User: A helix glutamate held by two positive binder side chains marks this site on bacterial holo-[acyl-carrier-protein] synthase. The binder is a nanobody, and both chains are numbered sequentially.

Target: MNIGIDIIEVARIELSHAKYGRKFLERVLTDSEIAYCLSKSNPFESIAARFACKEAIGKALGTGISKDFGFHSVEISNDKFGKPVVKVRGKVKGLLRKKIHLSLSHTHDYAVAVAVIEP

Starting nanobody: QVQLVESGGGSVQAGGSLRLSCAASGSTSGIFKVGWFRQAPGKEREGVAALFTGDGFAYYADSVKGRFTVSLDNAKNTVYLQMNSLKPEDTALYYCAARDLSGGLRRPAGSYDYWGQGTQVTVSA

In silico complex, binder last:
Amino acid sequence: MNIGIDIIEVARIELSHAKYGRKFLERVLTDSEIAYCLSKSNPFESIAARFACKEAIGKALGTGISKDFGFHSVEISNDKFGKPVVKVRGKVKGLLRKKIHLSLSHTHDYAVAVAVIEP
Amino acid sequence: QVQLVESGGGSVQAGGSLRLSCAASGSTSGIFKVGWFRQAPGKEREGVAALFTGDGFAYYADSVKGRFTVSLDNAKNTVYLQMNSLKPEDTALYYCAARDLSGGLRRPAGSYDYWGQGTQVTVSA
């Protein structure tokens, strides 16, 4: 059982956007994720949460964010009850036919995510 | 040092419009984010709108979305809040606030470095 955790300051995400604009968002999020997050009244909390989720999955794989697993390898969405759901985009070797459990939480200041990949 | 001065407040009937200004002076080159806040009597201060000065991206509280628009005039170092379709519940003291890069990467996301004194908006039924 592979586990990854990540915590990120929301302010880091805001500052990255202040420095790089939309290019930062495109590097770390899919188009669907950008549209969703930017529609929120607290968009950078939602962005930070997704960033933390992707980092946590990379840690659970043991690759981190790399050529084998990038920010666009997964897409984070919410079901009708608000629960986070992971969609794997394309074929990611370490995620093929794997069950991914994801939990996240955030405040105005921090986002934290835990990812568990079952064997 | 940055100083922020709000103006444009006043009284208006429901359905009316007002335009608030937030003029910044001093060492403003590090300002990357400007927020508008409001506080009604007996209520906690709430965020209304925010704008990133670099790319102009703005976002809004759900209660004002579609009615309020924030904009920036770089030449005048002034941020505006255009308030349309005003309702009695919009009655509040309105503040602008600014966030500076010099505060470092580890500052809380909800903190702002500079605050204005506020301008009153009163919306009568």
């Amino acid at each position: 059982m592979n586990i990854g955790i990540d915590i990120i300051e929301v302010a880091r995400i805001e500052l990255s956007h202040a420095k790089y604009g939309r290019k930062f968002l495109e590097r770390v999020l899919t188009d669907s994720e950008i549209a969703y997050c930017l529609s929120k009244s607290n968009p950078f909390e939602s962005i930070a949460a997704r960033f933390a989720c992707k980092e946590a999955i990379g840690k659970a794989l043991g690759t981190g964010i790399s050529k084998d697993f990038g920010f666009h390898s997964v897409e984070i969405s919410n079901d009708k009850f608000g629960k986070p759901v992971v969609k794997v985009r394309g074929k990611v070797k370490g995620l093929l036919r794997k069950k991914i459990h994801l939990s996240l939480s955030h405040t105005h200041d921090y986002a934290v995510a835990v990812a568990v990949i079952e064997p | 040092q940055v100083q922020l001065v709000e103006s444009g407040g006043g009284s208006v009937q429901a359905g009316g419009s007002l335009r608030l200004s937030c003029a910044a002076s001093g060492s403003t080159s590090g300002i990357f984010k400007v927020g508008w806040f409001r506080q009604a009597p007996g209520k906690e201060r709430e965020g209304v709108a925010a704008l990133f000065t670099g790319d102009g991206f703005a976002y809004y509280a759900d209660s004002v979305k579609g009615r309020f628009t924030v904009s920036l005039d770089n030449a005048k170092n002034t941020v505006y809040l255009q308030m349309n379709s005003l309702k009695p519940e919009d009655t509040a003291l309105y503040y602008c606030a600014a966030r500076d890069l010099s505060g470092g990467l580890r500052r809380p996301a909800g903190s702002y470095d500079y605050w204005g004194q506020g301008t009153q908006v009163t919306v009568s039924a």

How do they meet?

Reply: All structures and outcomes here are computed from modelled interfaces, not measured. Binder K33 and R99 form salt bridges with that glutamate, target E14. Binder F32 packs against target L15 and A18, while CDR2 covers target H17 and F44. Each step alters the parent, the best binder so far.

User: In CDR2, F52 rests on target E14, H17, A18 and F44. Does F52V raise, lower or preserve binding?

Reply: It is predicted to preserve it, and the parent stays. Valine reaches only H17 and F44, suggesting that the ring's other contacts are dispensable.

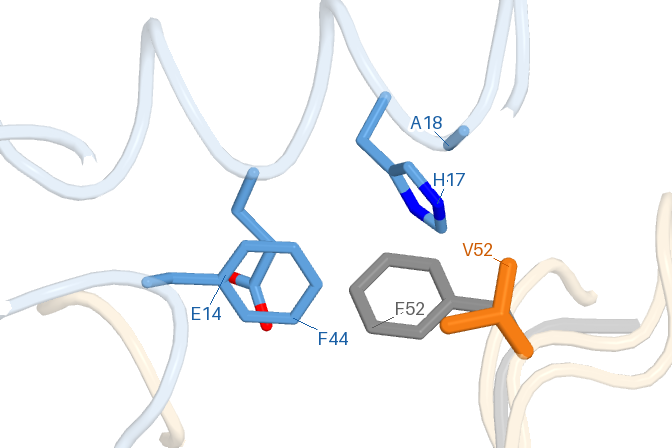
F52V beside target E14, H17, A18 and F44, with the old side chain gray, the new orange and the target blue. In every panel, a dashed line is a polar contact in that particular model; the text counts only contacts that most of the models share.

User: CDR3's G104 grazes target L15. Should F52I+G104S keep, gain or lose binding?

Reply: It is likely to lose binding. Isoleucine contacts H17, A18 and F44, and serine still only grazes L15. These contacts don't explain the loss or single out either substitution.

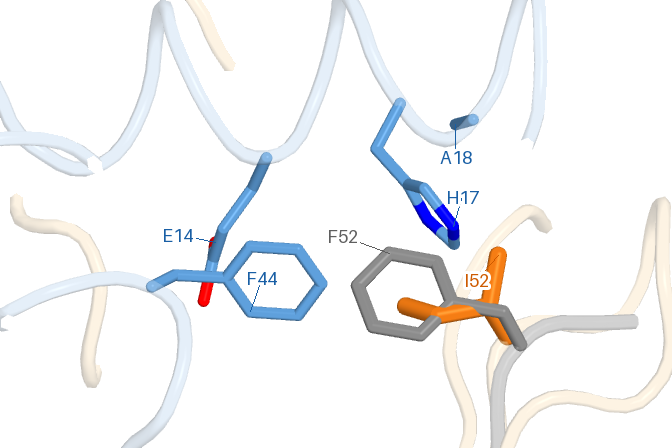
F52I with target E14, H17, A18 and F44.

User: Binder D55 hydrogen-bonds to target H17, while G110 has no steady contact. Does F52P+D55E+G110K outperform the parent?

Reply: No, it is predicted to do far worse, with no reliable pose. Proline may distort CDR2, or the longer glutamate may misplace the hydrogen bond.

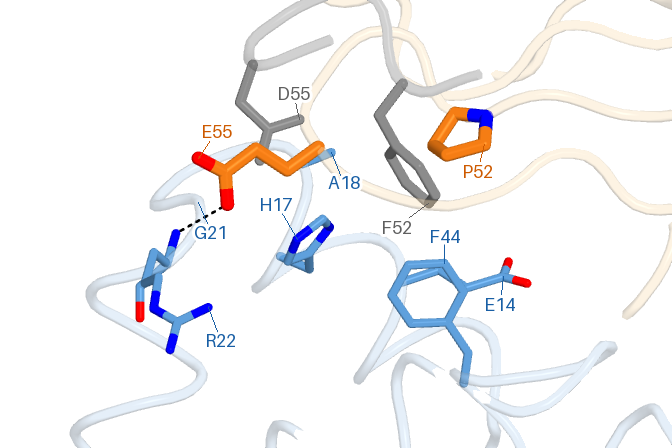
F52P and D55E near target H17, A18 and F44.

User: Binder A109 packs on target V10 and A11, and makes a backbone hydrogen bond to target D109. How would F52Y+D55S+A109S fare?

Reply: Likely far worse, and the model cannot place it confidently. Two nonpolar contacts acquire hydroxyls while position 55 loses its charge, and any of these could matter.

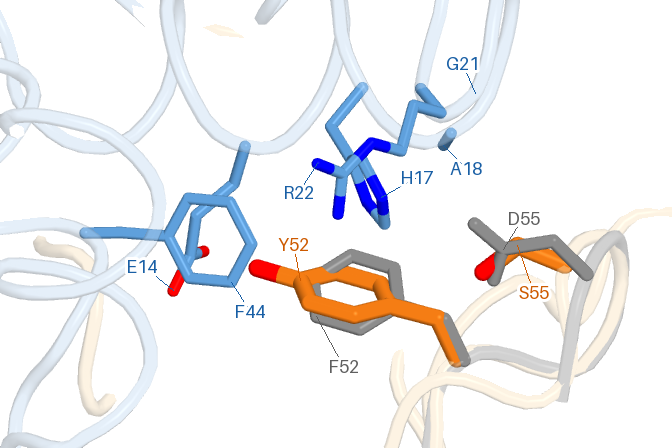
F52Y and D55S laid onto the parent's pose, near target H17, A18 and F44.

User: CDR2's F57 lies against target H17, L38, P43 and F44. Is F52Y+F57W+G104L a stronger or weaker binder?

Reply: Much weaker, by prediction, with no dependable pose. All three side chains grow, so crowding is plausible.

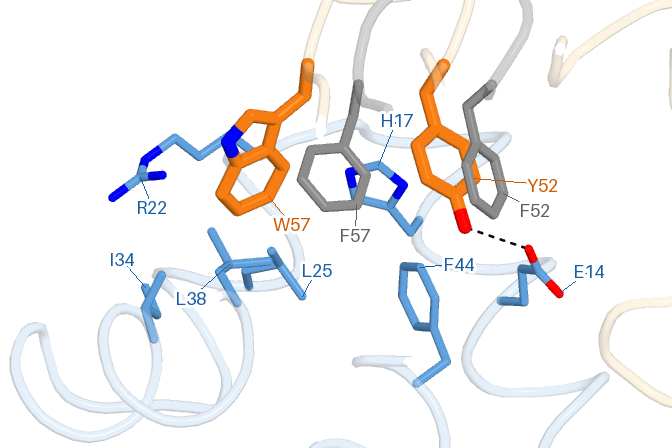
F57W and F52Y near target H17, L38 and F44.

User: Binder R107 only brushes target A11. What does D55E+R107T do to binding?

Reply: It lowers predicted binding sharply, leaving the pose uncertain. Glutamate keeps the charge at 55, so aspartate's shorter reach to H17 may matter, though R107T could be responsible.

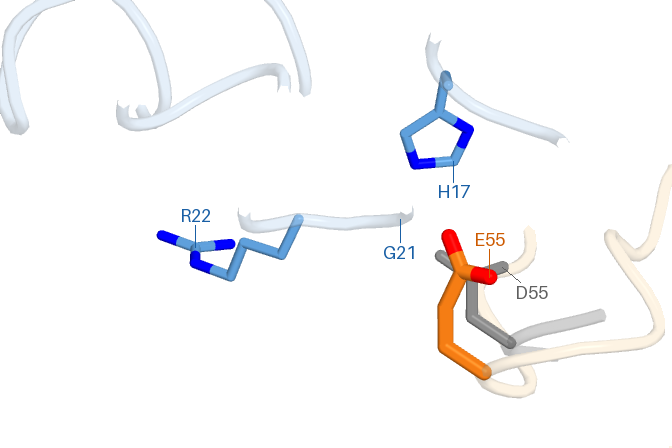
D55E with target H17, G21 and R22.

User: Is D55T+A109F, altering the contacts with target H17 and with V10 and A11, expected to gain or lose binding?

Reply: It is expected to lose a great deal, and no convincing pose emerges. Threonine may miss H17, or phenylalanine may not fit where alanine sits close to the target.

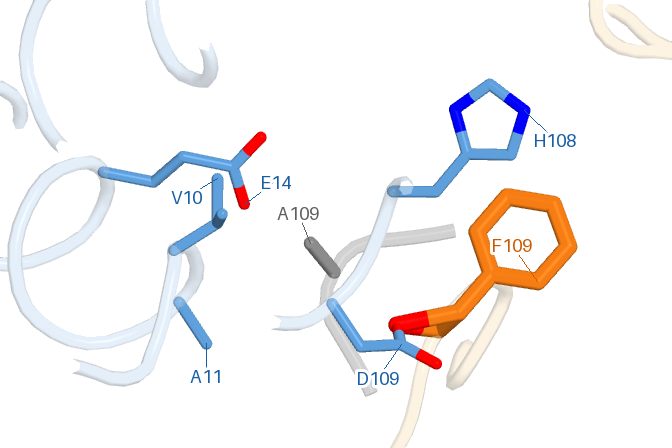
A109F near target V10, A11 and D109.

User: In CDR3, L101 skims target L15 and P108 skims target D109. Does L101V+P108G beat the parent?

Reply: Yes, it is predicted to, and it becomes the parent. Valine makes no steady contact, and glycine lightly touches target A11 and D109. Contacts explain little here, though a more flexible loop may settle better.

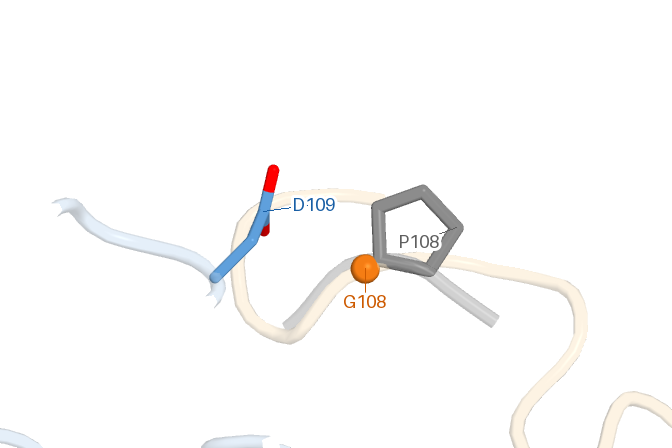
P108G beside target D109.

User: Binder L105 now packs against target A11, R12 and L15. How would F52S+L105Q, which also replaces the ring on H17 and F44, fare?

Reply: Likely far worse, without a trustworthy pose. Both substitutions make hydrophobic contacts polar, which probably removes favorable burial.

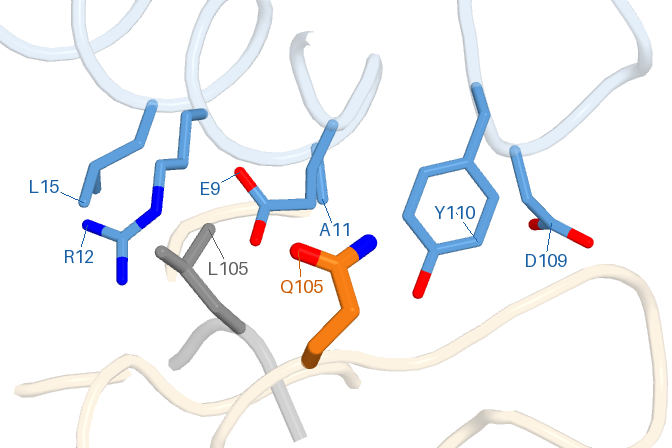
L105Q near target A11, R12 and L15.

User: Binder G108 is only lightly in contact with target A11 and D109. Is G108W stronger or weaker?

Reply: Weaker in the prediction. Tryptophan does pack on target D109, but a large ring is a poor partner for a carboxylate, and the loop may miss glycine's freedom.

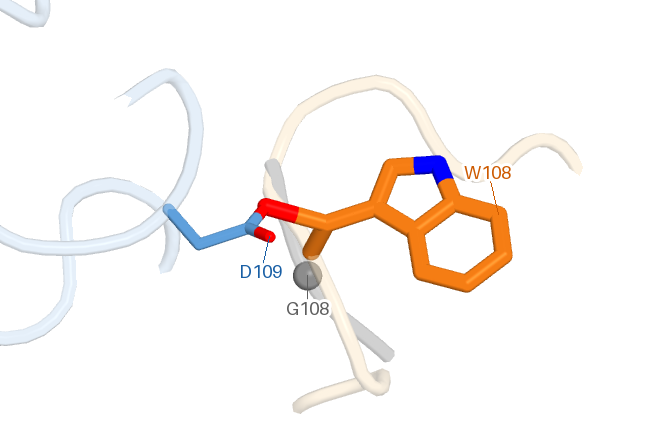
G108W beside target D109.

User: With F57 on target H17, L38, P43 and F44, and G104 near L15, does F57W+G104D raise or lower binding?

Reply: It lowers predicted binding greatly, and the pose is unresolved. Tryptophan may be too large, or aspartate may be costly beside nonpolar L15.

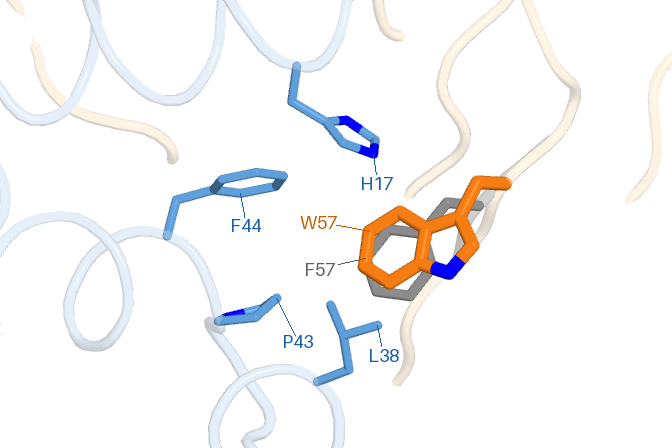
F57W with target H17, L38, P43 and F44.

User: Should L105T, at the contact with target A11, R12 and L15, keep, gain or lose binding?

Reply: It is likely to keep it, so the parent is unchanged. Threonine reaches the same residues, suggesting that leucine's full bulk is unnecessary.

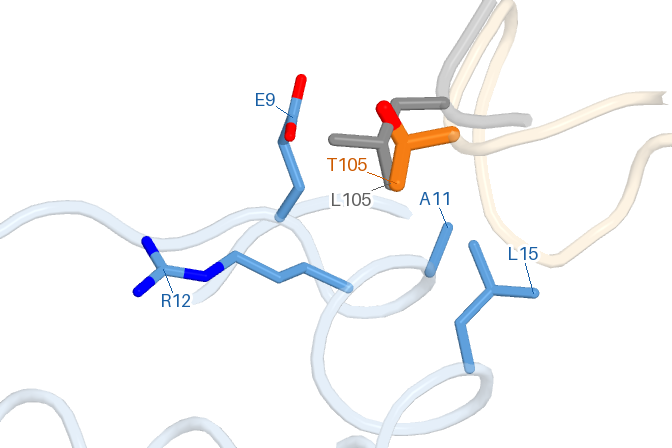
L105T near target A11, R12 and L15.

User: Does F57L, replacing the ring on target H17, L38, P43 and F44, outperform the parent?

Reply: Yes, by prediction, and it is carried forward. Leucine keeps H17 and L38 but gives up P43 and F44. Lost contacts don't explain a gain, though a smaller hydrophobic side chain may fit more comfortably.

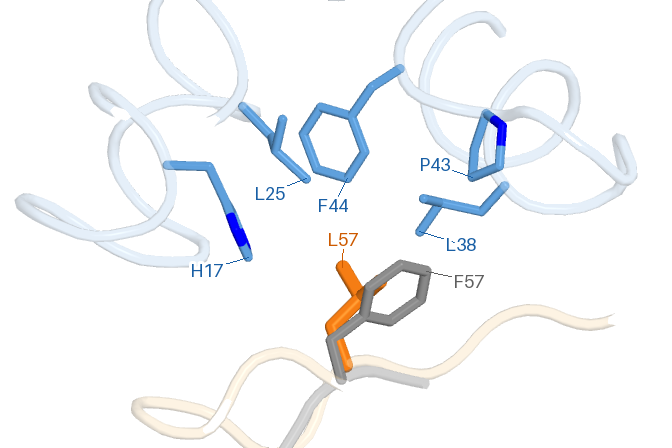
F57L near target H17, L38, P43 and F44.

User: Binder S102 and G103 lack steady contacts, and G108 brushes target A11 and D109. How would S102R+G103N+G108P fare?

Reply: Likely worse. Arginine and asparagine find no stable partner, and proline makes the same light contacts as glycine. Renewed stiffness at 108 would fit the earlier results, but it is not isolated.

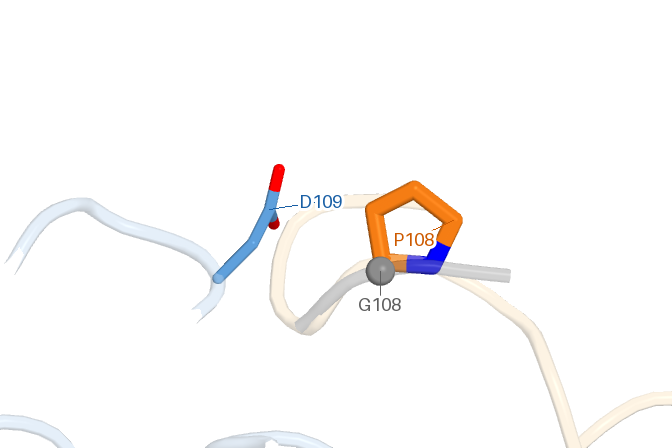
G108P beside target D109.

User: Binder D100, like G103, has no steady contact, and G104 grazes target L15. Is D100G+G103N+G104A stronger or weaker?

Reply: Stronger, as modelled, and it becomes the parent. Alanine packs on L15, and binder A109 regains contact with target A11, while positions 100 and 103 still have no steady partner. A methyl group plausibly suits L15, although the three substitutions share the credit.

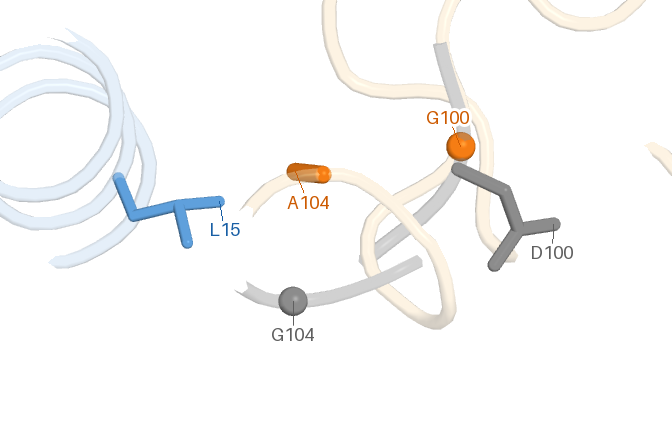
G104A and D100G with target L15.

User: Which design is best overall?

Reply: The one carrying F57L+D100G+L101V+G103N+G104A+P108G, predicted to bind far better than the start.

Final nanobody: QVQLVESGGGSVQAGGSLRLSCAASGSTSGIFKVGWFRQAPGKEREGVAALFTGDGLAYYADSVKGRFTVSLDNAKNTVYLQMNSLKPEDTALYYCAARGVSNALRRGAGSYDYWGQGTQVTVSA

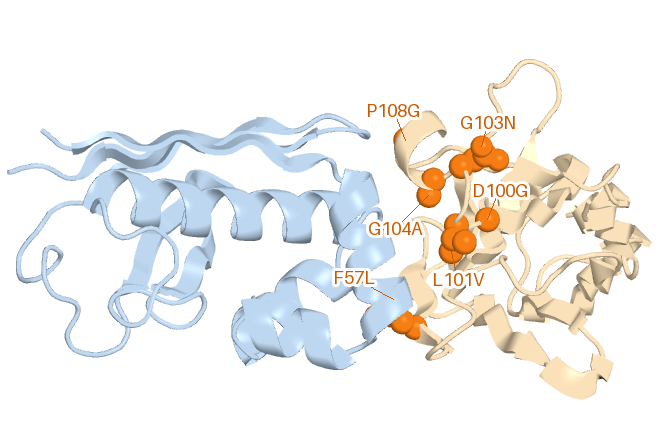
The final complex, with the target pale blue, the binder pale orange and substituted side chains as orange spheres.

User: What does this target want from a binder?

Reply: The predictions favor positive partners for target E14, supplied by binder K33 and R99, within a largely hydrophobic surround. Binder F32, Y59 and K65 also contact the target, though none of these five is varied.

Around target H17, L38 and F44, they favor phenylalanine or valine at binder 52, leucine at 57, and aspartate at 55 for the hydrogen bond. Along target V10 to L15, the best design has alanine at binder 104 and 109, leucine at 105, where threonine is also tolerated, and glycine at 108.

Tryptophan at 108 is disfavored. Replacing D55 or A109, putting tryptophan at 57, or making 52 or 104 polar also looks risky, though that evidence comes only from combined substitutions.